An exposed phenylalanine, flanked by a tyrosine and an arginine, marks a helical site on a recombinase from Eubacteriales, the target of this nanobody.

Target sequence: MDNQQVNWANVGLRMVQGLTTVIDAIRQLDAQEASLVMKLLGKTCMRTMKEGVGHQFGIALVETSAQLAMSEKLVVEDVLKIISSIIGRLYFTASSEEEKLLVAQLEDAVRNYQII

Starting nanobody: QVQLVESGGGLVQPGGSLRLSCAASGFSLSSPNVNSVGWFRQAPGQGLEAVAAIIILDNGAYYADSVKGRFTISRDNSKNTLYLQMNSLRAEDTAVYYCAAVFGYGGGSVKYIDYWGQGTLVTVSS

Predicted structure:
Amino acid sequence: MDNQQVNWANVGLRMVQGLTTVIDAIRQLDAQEASLVMKLLGKTCMRTMKEGVGHQFGIALVETSAQLAMSEKLVVEDVLKIISSIIGRLYFTASSEEEKLLVAQLEDAVRNYQII
Amino acid sequence: QVQLVESGGGLVQPGGSLRLSCAASGFSLSSPNVNSVGWFRQAPGQGLEAVAAIIILDNGAYYADSVKGRFTISRDNSKNTLYLQMNSLRAEDTAVYYCAAVFGYGGGSVKYIDYWGQGTLVTVSS
């Protein structure tokens, strides 16, 4: 069994980059692309992180992507609120200092994408 | 102007109960502009600890492991008031309890709390 140490700085960076791509697709009003990118990000999180807050974030993203595919009325603000609620829940799930820092990185990224 | 005012703190014996209130003014607890509301606490010589929160979008209540099953967060939108029912209190629950609100995007970490109450002291002692 290859039990490689998780590099939390790299994980956080890749998750932020993926989230940036999702937000950009939403701002271009391409709900189908945003849904597909969010699903891919979620599946990648789940595959890379087998447990913990990263895995749970991945599950939540896949679930949200299905909601986007079904809805033609979601706007950037609504999706940012959904992502914020996921992050807020993860603060109560994070068990290590590394996990808490990862959740903080995700929160910082969402704050940086506020329209005003 | 946004204000959060806590009340209901006091001295209680272990195993007892208290109900904290947080009266909000300057905004509605039901406003779509509010992302989350909740309770933090700070024990003597310790940092701030998240206790419980309502995430407005999903109307979900979330709790720190140390208080699950003993504390219940709720809100009464007609009174614009957030509550924390604290049961089966223990000495380690002794702290100043703060009401907090988040309006911006984010999960409610201490760094991004937009408004704080003044705090109310809860002392659990025999």
């Amino acid at each position: 069994m290859d039990n490689q140490q998780v590099n939390w700085a790299n994980v956080g960076l890749r998750m932020v980059q993926g989230l940036t791509t999702v937000i950009d697709a939403i701002r271009q009003l391409d709900a189908q692309e945003a849904s597909l990118v969010m699903k891919l990000l979620g599946k990648t999180c789940m595959r890379t992180m087998k447990e913990g807050v990263g895995h749970q974030f991945g599950i939540a993203l896949v679930e949200t992507s299905a909601q986007l595919a079904m809805s033609e009325k979601l706007v950037v603000e609504d999706v940012l609120k959904i992502i914020s609620s996921i992050i807020g829940r993860l603060y109560f799930t994070a068990s290590s200092e590394e996990e808490k820092l990862l959740v903080a990185q995700l929160e910082d990224a969402v704050r940086n994408y506020q329209i005003i | 102007q946004v204000q959060l005012v806590e009340s209901g703190g006091g001295l209680v014996q272990p195993g007892g109960s208290l109900r904290l209130s947080c009266a909000a003014s300057g905004f509605s607890l039901s406003s779509p502009n509010v992302n989350s509301v909740g309770w933090f606490r700070q024990a003597p010589g310790q940092g701030l600890e998240a206790v419980a929160a309502i995430i407005i979008l999903d109307n979900g209540a979330y709790y720190a492991d140390s208080v699950k099953g003993r504390f219940t967060i709720s809100r009464d939108n007609s009174k614009n008031t957030l509550y924390l029912q604290m049961n089966s209190l223990r000495a380690e629950d002794t702290a100043v309890y703060y009401c907090a609100a988040v309006f911006g995007y984010g999960g409610g970490s201490v760094k991004y709390i937009d408004y704080w109450g003044q705090g109310t002291l809860v002392t659990v002692s025999s």

Numbering runs sequentially along each chain, without an antibody scheme. At the start, the binder's CDR2 covers that phenylalanine, target Phe92, while CDR3 reaches across to target Glu107, Asp108 and Arg111. All structures and outcomes here come from computation, not experiment. Each mutant is compared with the parent sequence, the best design so far.

Problem: What do L57I in CDR2 and Y105F in CDR3 do?

Solution: Computed binding goes down. Binder Leu57 rests on target Lys81, Ile82 and Ser85, and binder Tyr105 on target Leu80, Lys81, Val110 and Gln114. The mutant cannot be placed reliably, so either the altered branching or the missing hydroxyl could be responsible. The parent sequence stays.

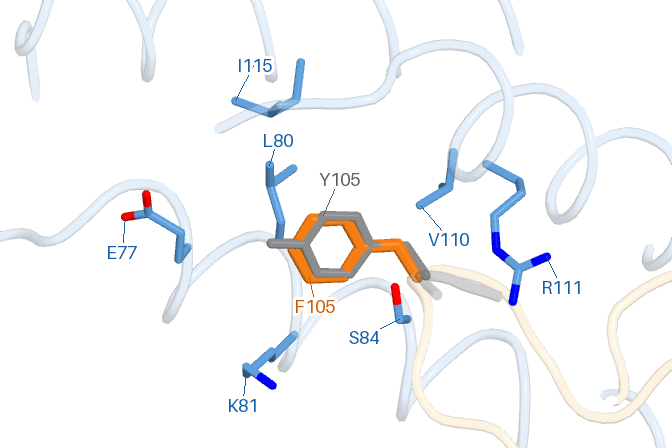
Y105F near target Leu80, Lys81 and Val110, with the old side chain gray, the new one orange and target residues blue. Dashes in these pictures mark polar contacts in a single prediction; the text goes by what most predictions agree on, which may be fewer bonds.

Problem: How does CDR3 respond to G104S with Y112A?

Solution: Computed binding drops sharply, and neither edit is kept. Binder Gly104 only grazes the target, but binder Tyr112 lies against target Glu107, Asp108 and Arg111, hydrogen bonding to the last two. The mutant's pose is uncertain, though losing that ring is a likely cost.

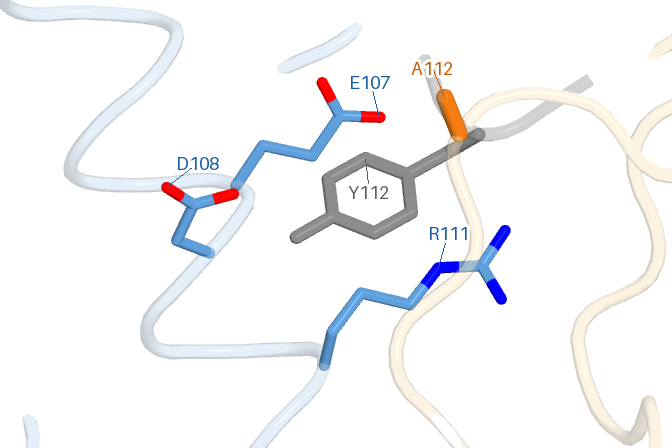
Y112A, overlaid on the parent's pose, beside target Glu107, Asp108 and Arg111.

Problem: What follows from I55R and D114W?

Solution: Computed binding falls far below that of the parent sequence, which stands. Binder Ile55 fits against target Ser85, Gly88 and Arg89, and binder Asp114 forms a salt bridge with target Arg111. No dependable structure emerges, but the new arginine may be repelled by target Arg89, and tryptophan cannot replace an acid's charge.

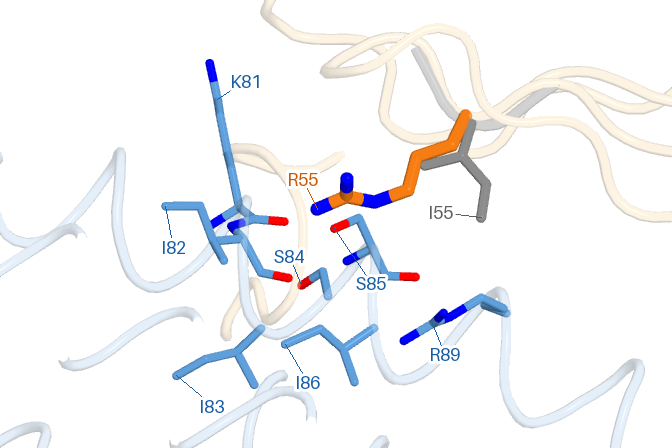
I55R, overlaid on the parent's pose, near target Ser85 and Arg89.

Problem: What happens with P32W in CDR1 and G107Y in CDR3?

Solution: Computed binding goes down steeply, so both edits are discarded. The original residues hydrogen bond through their backbones, binder Pro32 to target Lys81 and binder Gly107 to target Glu107. Large rings may disrupt these close approaches, although the model is too uncertain to show it.

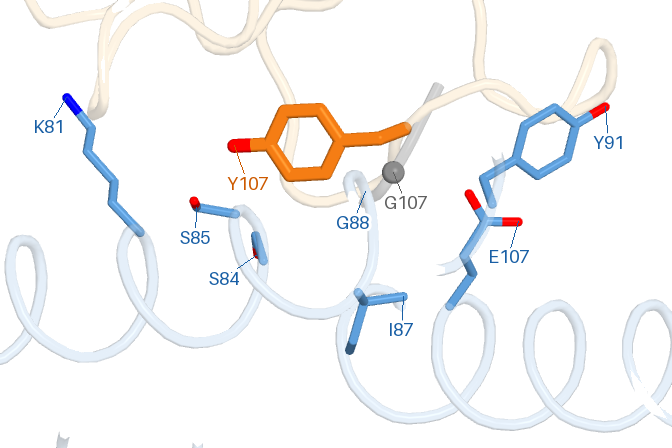
G107Y among target Ser84, Gly88, Tyr91 and Glu107.

Problem: How do Y105A and G108K fare?

Solution: The result is a large fall in computed binding, and the parent sequence remains. Alanine removes the binder ring that spans target Leu80 and Val110, while lysine adds a charge where binder Gly108 just brushes target Glu107. Lost packing is plausible, but there is no trustworthy pose to confirm it.

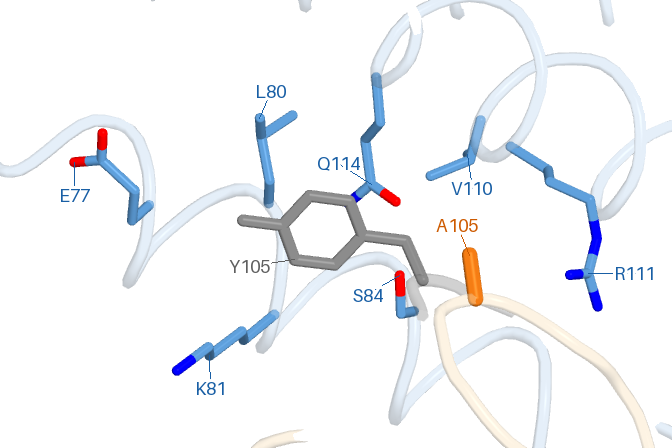
Y105A facing target Leu80, Lys81, Val110 and Gln114.

Problem: What about Y62L in CDR2 with Y105Q?

Solution: Computed binding declines, and the mutant is set aside. Binder Tyr62 leans on target Arg89 and Phe92, so this pair removes a ring from each end of the interface. The replacements probably cover less surface, though their placement is unresolved.

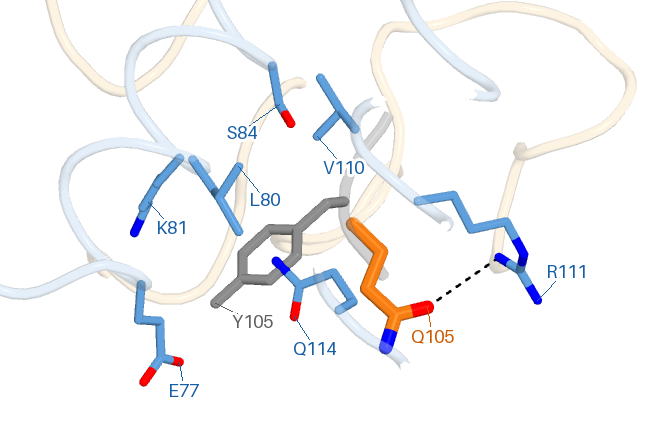
Y105Q next to target Leu80, Lys81, Val110 and Gln114.

Problem: What do V102T and G108F do in CDR3?

Solution: Computed binding goes up. Binder Val102 hardly reaches target Arg111, whereas the similarly sized threonine hydrogen bonds to it. Binder Phe108 settles against target Tyr91 and Phe92, aromatic surface that glycine has no side chain to cover. Binder Ala50 also gains contact with target Tyr91, and binder Ser109 a backbone hydrogen bond to target Glu107. Either edit may contribute, and both enter the parent sequence.

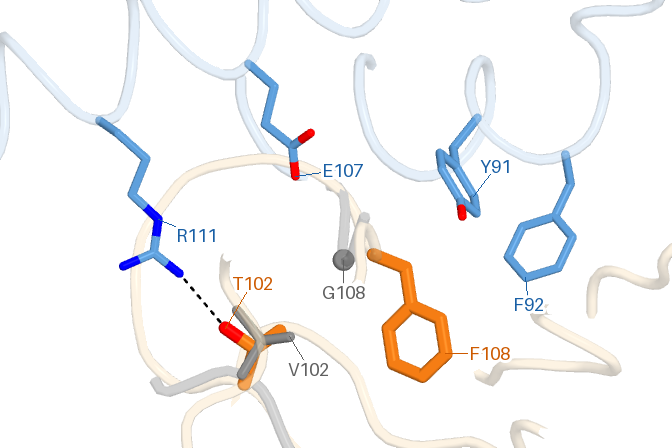
G108F and V102T with target Tyr91, Phe92, Glu107 and Arg111.

Problem: How does CDR2 respond to D58R and Y62D?

Solution: Computed binding plunges, and neither edit survives. Binder Asp58 forms a salt bridge with target Arg89; arginine instead touches target Ser85 and brings like charges together. Binder Asp62 still meets target Arg89 and Phe92, but a small acid probably suits the aromatic face poorly. A new hydrogen bond from binder Tyr105 to target Glu77 does not compensate.

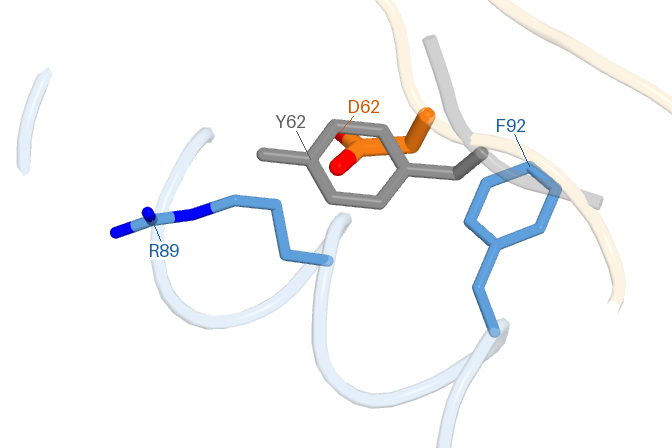
Y62D against target Arg89 and Phe92.

Problem: What comes of N35F in CDR1 with S109K in CDR3?

Solution: Computed binding goes down a long way, leaving the parent sequence unchanged. Binder Asn35 skims target Ser84, and binder Ser109 holds target Glu107 through backbone and side-chain hydrogen bonds. Lysine offers a complementary charge but may be too long for serine's place. Without a reliable pose, the cause stays open.

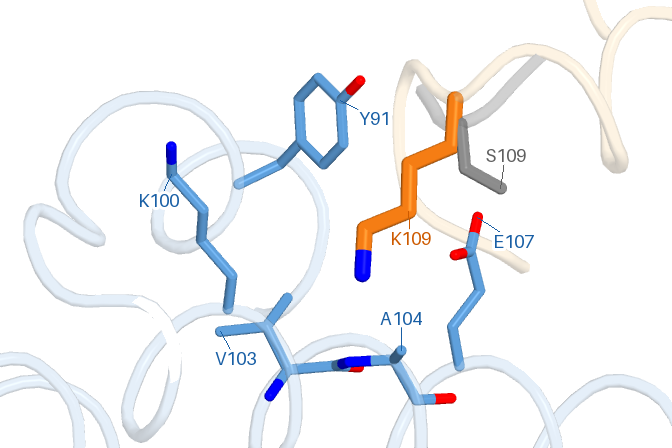
S109K, overlaid on the parent's pose, near target Tyr91, Ala104 and Glu107.

Problem: What is the effect of T102D with G104Q?

Solution: Computed binding sinks markedly, and both edits are dropped. Aspartate replaces the binder threonine that bonds to target Arg111, and glutamine replaces a glycine lying just off target Arg111 and Gln114. The pose is unclear. Both mutants that alter binder Gly104 fare badly, hinting that the loop needs glycine, but each carries a second edit.

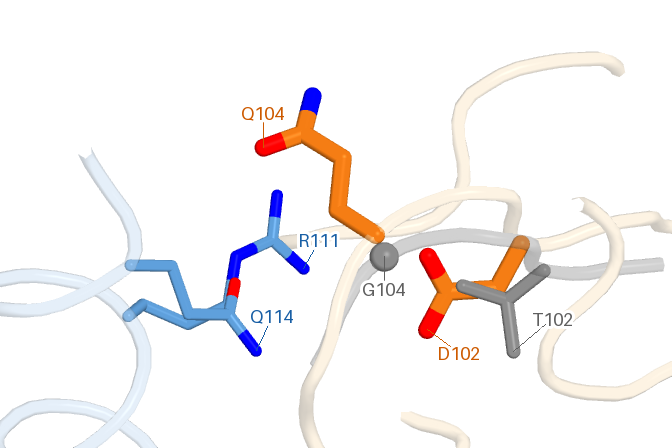
G104Q and T102D beside target Arg111 and Gln114.

Problem: How do N35H and L57F fare?

Solution: Computed binding rises. Binder His35 hydrogen bonds to the backbone of target Ser84, which asparagine scarcely reaches. Binder Phe57 keeps leucine's contacts with target Lys81 and Ile82, perhaps with a broader face. CDR3 also adjusts: binder Phe108 gains contacts with target Gly88 and Glu107, binder Tyr105 leaves target Lys81, and a backbone bond to target Arg111 passes from binder Tyr105 to Gly106. The edits join the parent sequence together.

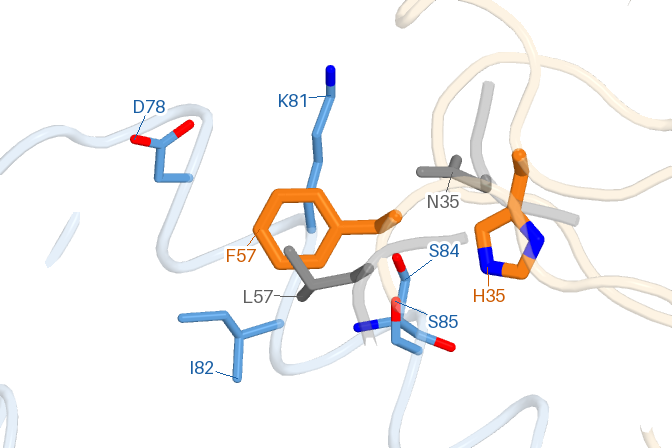
L57F and N35H with target Lys81, Ile82, Ser84 and Ser85.

Problem: What happens with F57L and D58E?

Solution: Computed binding goes down, so the parent sequence holds. Binder Leu57 still touches target Lys81 and Ile82, and binder Glu58 keeps the salt bridge to target Arg89 while adding contact with target Ser85. These contacts do not explain the decline.

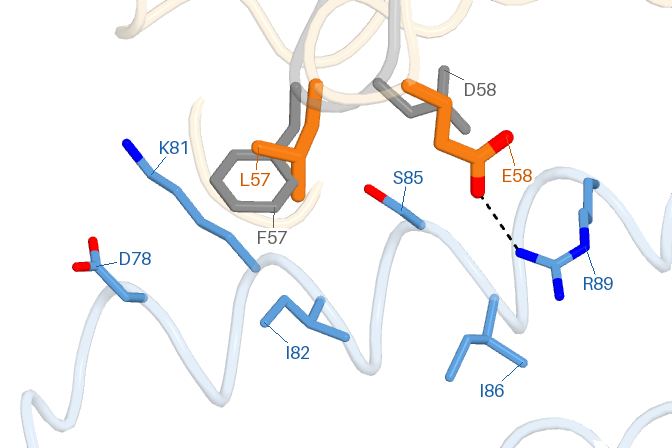
F57L and D58E near target Lys81, Ile82, Ser85 and Arg89.

Problem: What follows from Y62D with Y112F?

Solution: A steep drop in computed binding rules this mutant out. Binder Phe112 preserves tyrosine's packing but loses the hydrogen bonds to target Asp108 and Arg111, suggesting a role for the hydroxyl. Binder Asp62 again meets target Arg89 and Phe92 without a ring, and binder His35 loses its bond to target Ser84. Either edit could carry the cost.

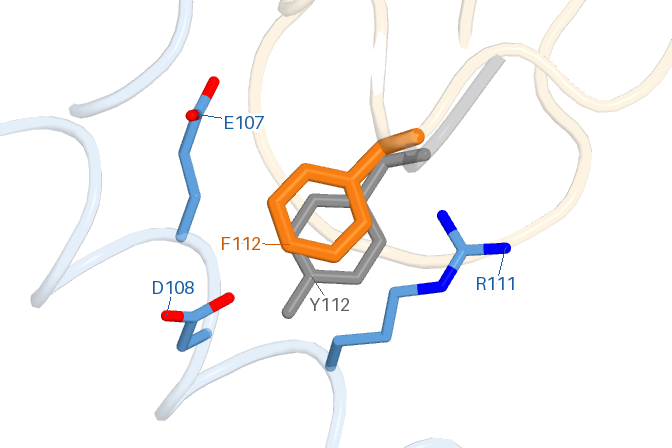
Y112F against target Glu107, Asp108 and Arg111.

Problem: What do A53W and Y62L do in CDR2?

Solution: Computed binding falls heavily, and neither edit is retained. Both positions keep their partners, including target Phe92, yet binder His35 loses its bond to target Ser84 and binder Ile55 lifts off target Gly88. Tryptophan's bulk or the loss of tyrosine's flat face may shift how the binder sits.

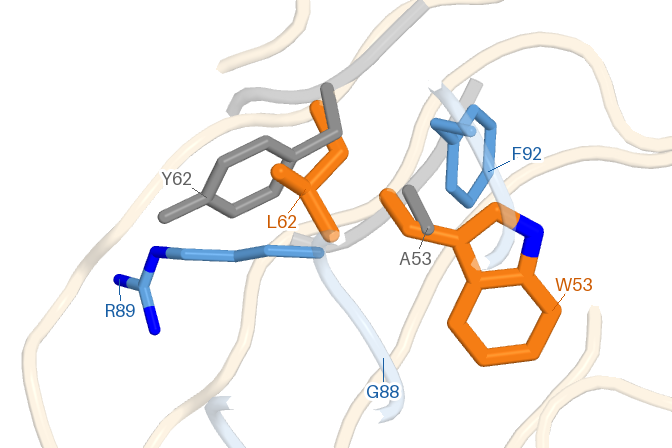
Y62L and A53W around target Gly88, Arg89 and Phe92.

Problem: How does CDR3 respond to F108Y and K111N?

Solution: Computed binding goes down sharply, and the parent sequence stays. Binder Tyr108 keeps target Phe92 and Glu107 but loses target Gly88 and Tyr91, perhaps because its hydroxyl fits poorly. Neutral binder Asn111 gives up lysine's salt bridge to target Asp108 and finds no lasting partner. Both losses may matter.

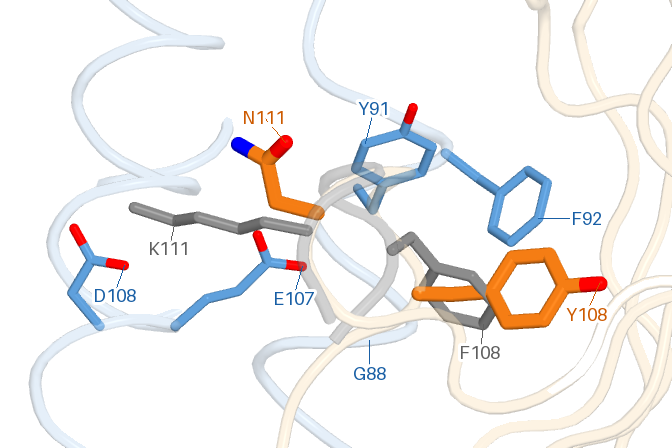
F108Y and K111N with target Gly88, Tyr91, Phe92 and Asp108.

The best design carries N35H, L57F, V102T and G108F. Its computed binding is far above the starting nanobody's, and its interface is predicted with moderate confidence.

Final sequence: QVQLVESGGGLVQPGGSLRLSCAASGFSLSSPNVHSVGWFRQAPGQGLEAVAAIIIFDNGAYYADSVKGRFTISRDNSKNTLYLQMNSLRAEDTAVYYCAATFGYGGFSVKYIDYWGQGTLVTVSS

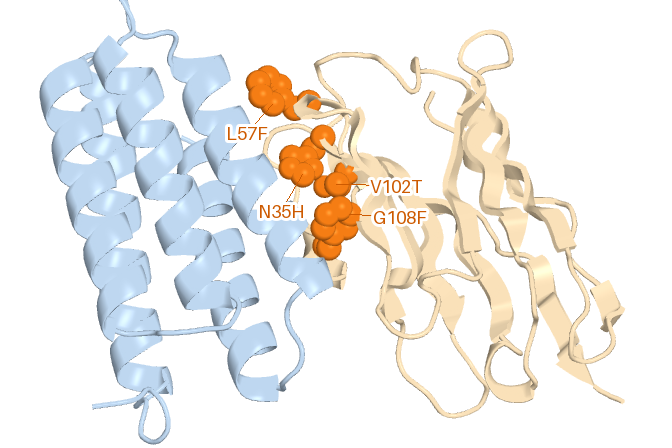
The final complex, with the target pale blue, the binder pale orange and side chains that differ from the start as orange spheres.

The predictions favor a binder that covers target Tyr91 and Phe92 with rings, supplied by binder Phe108 and Tyr62, beside a small Ala53 and a nonpolar Ile55. Binder Phe57 and Tyr105 extend that aromatic cover over target Leu80 to Ile82. Charges are best paired: binder Asp58 with target Arg89, binder Lys111 with target Asp108, and binder Asp114 with target Arg111. Hydrogen bonding side chains suit binder His35, Ser109 and Tyr112, which meet target Ser84, Glu107 and Asp108 respectively. Binder Thr102 is retained, though its bond is absent from the final model's contacts.

Because the edits come in pairs, these single-position preferences are inferences. On that footing, the predictions favor avoiding positive charge near target Arg89, the loss of interface tyrosines or salt bridges, and extra bulk at binder Ala53, Gly104, Gly107 and Ser109.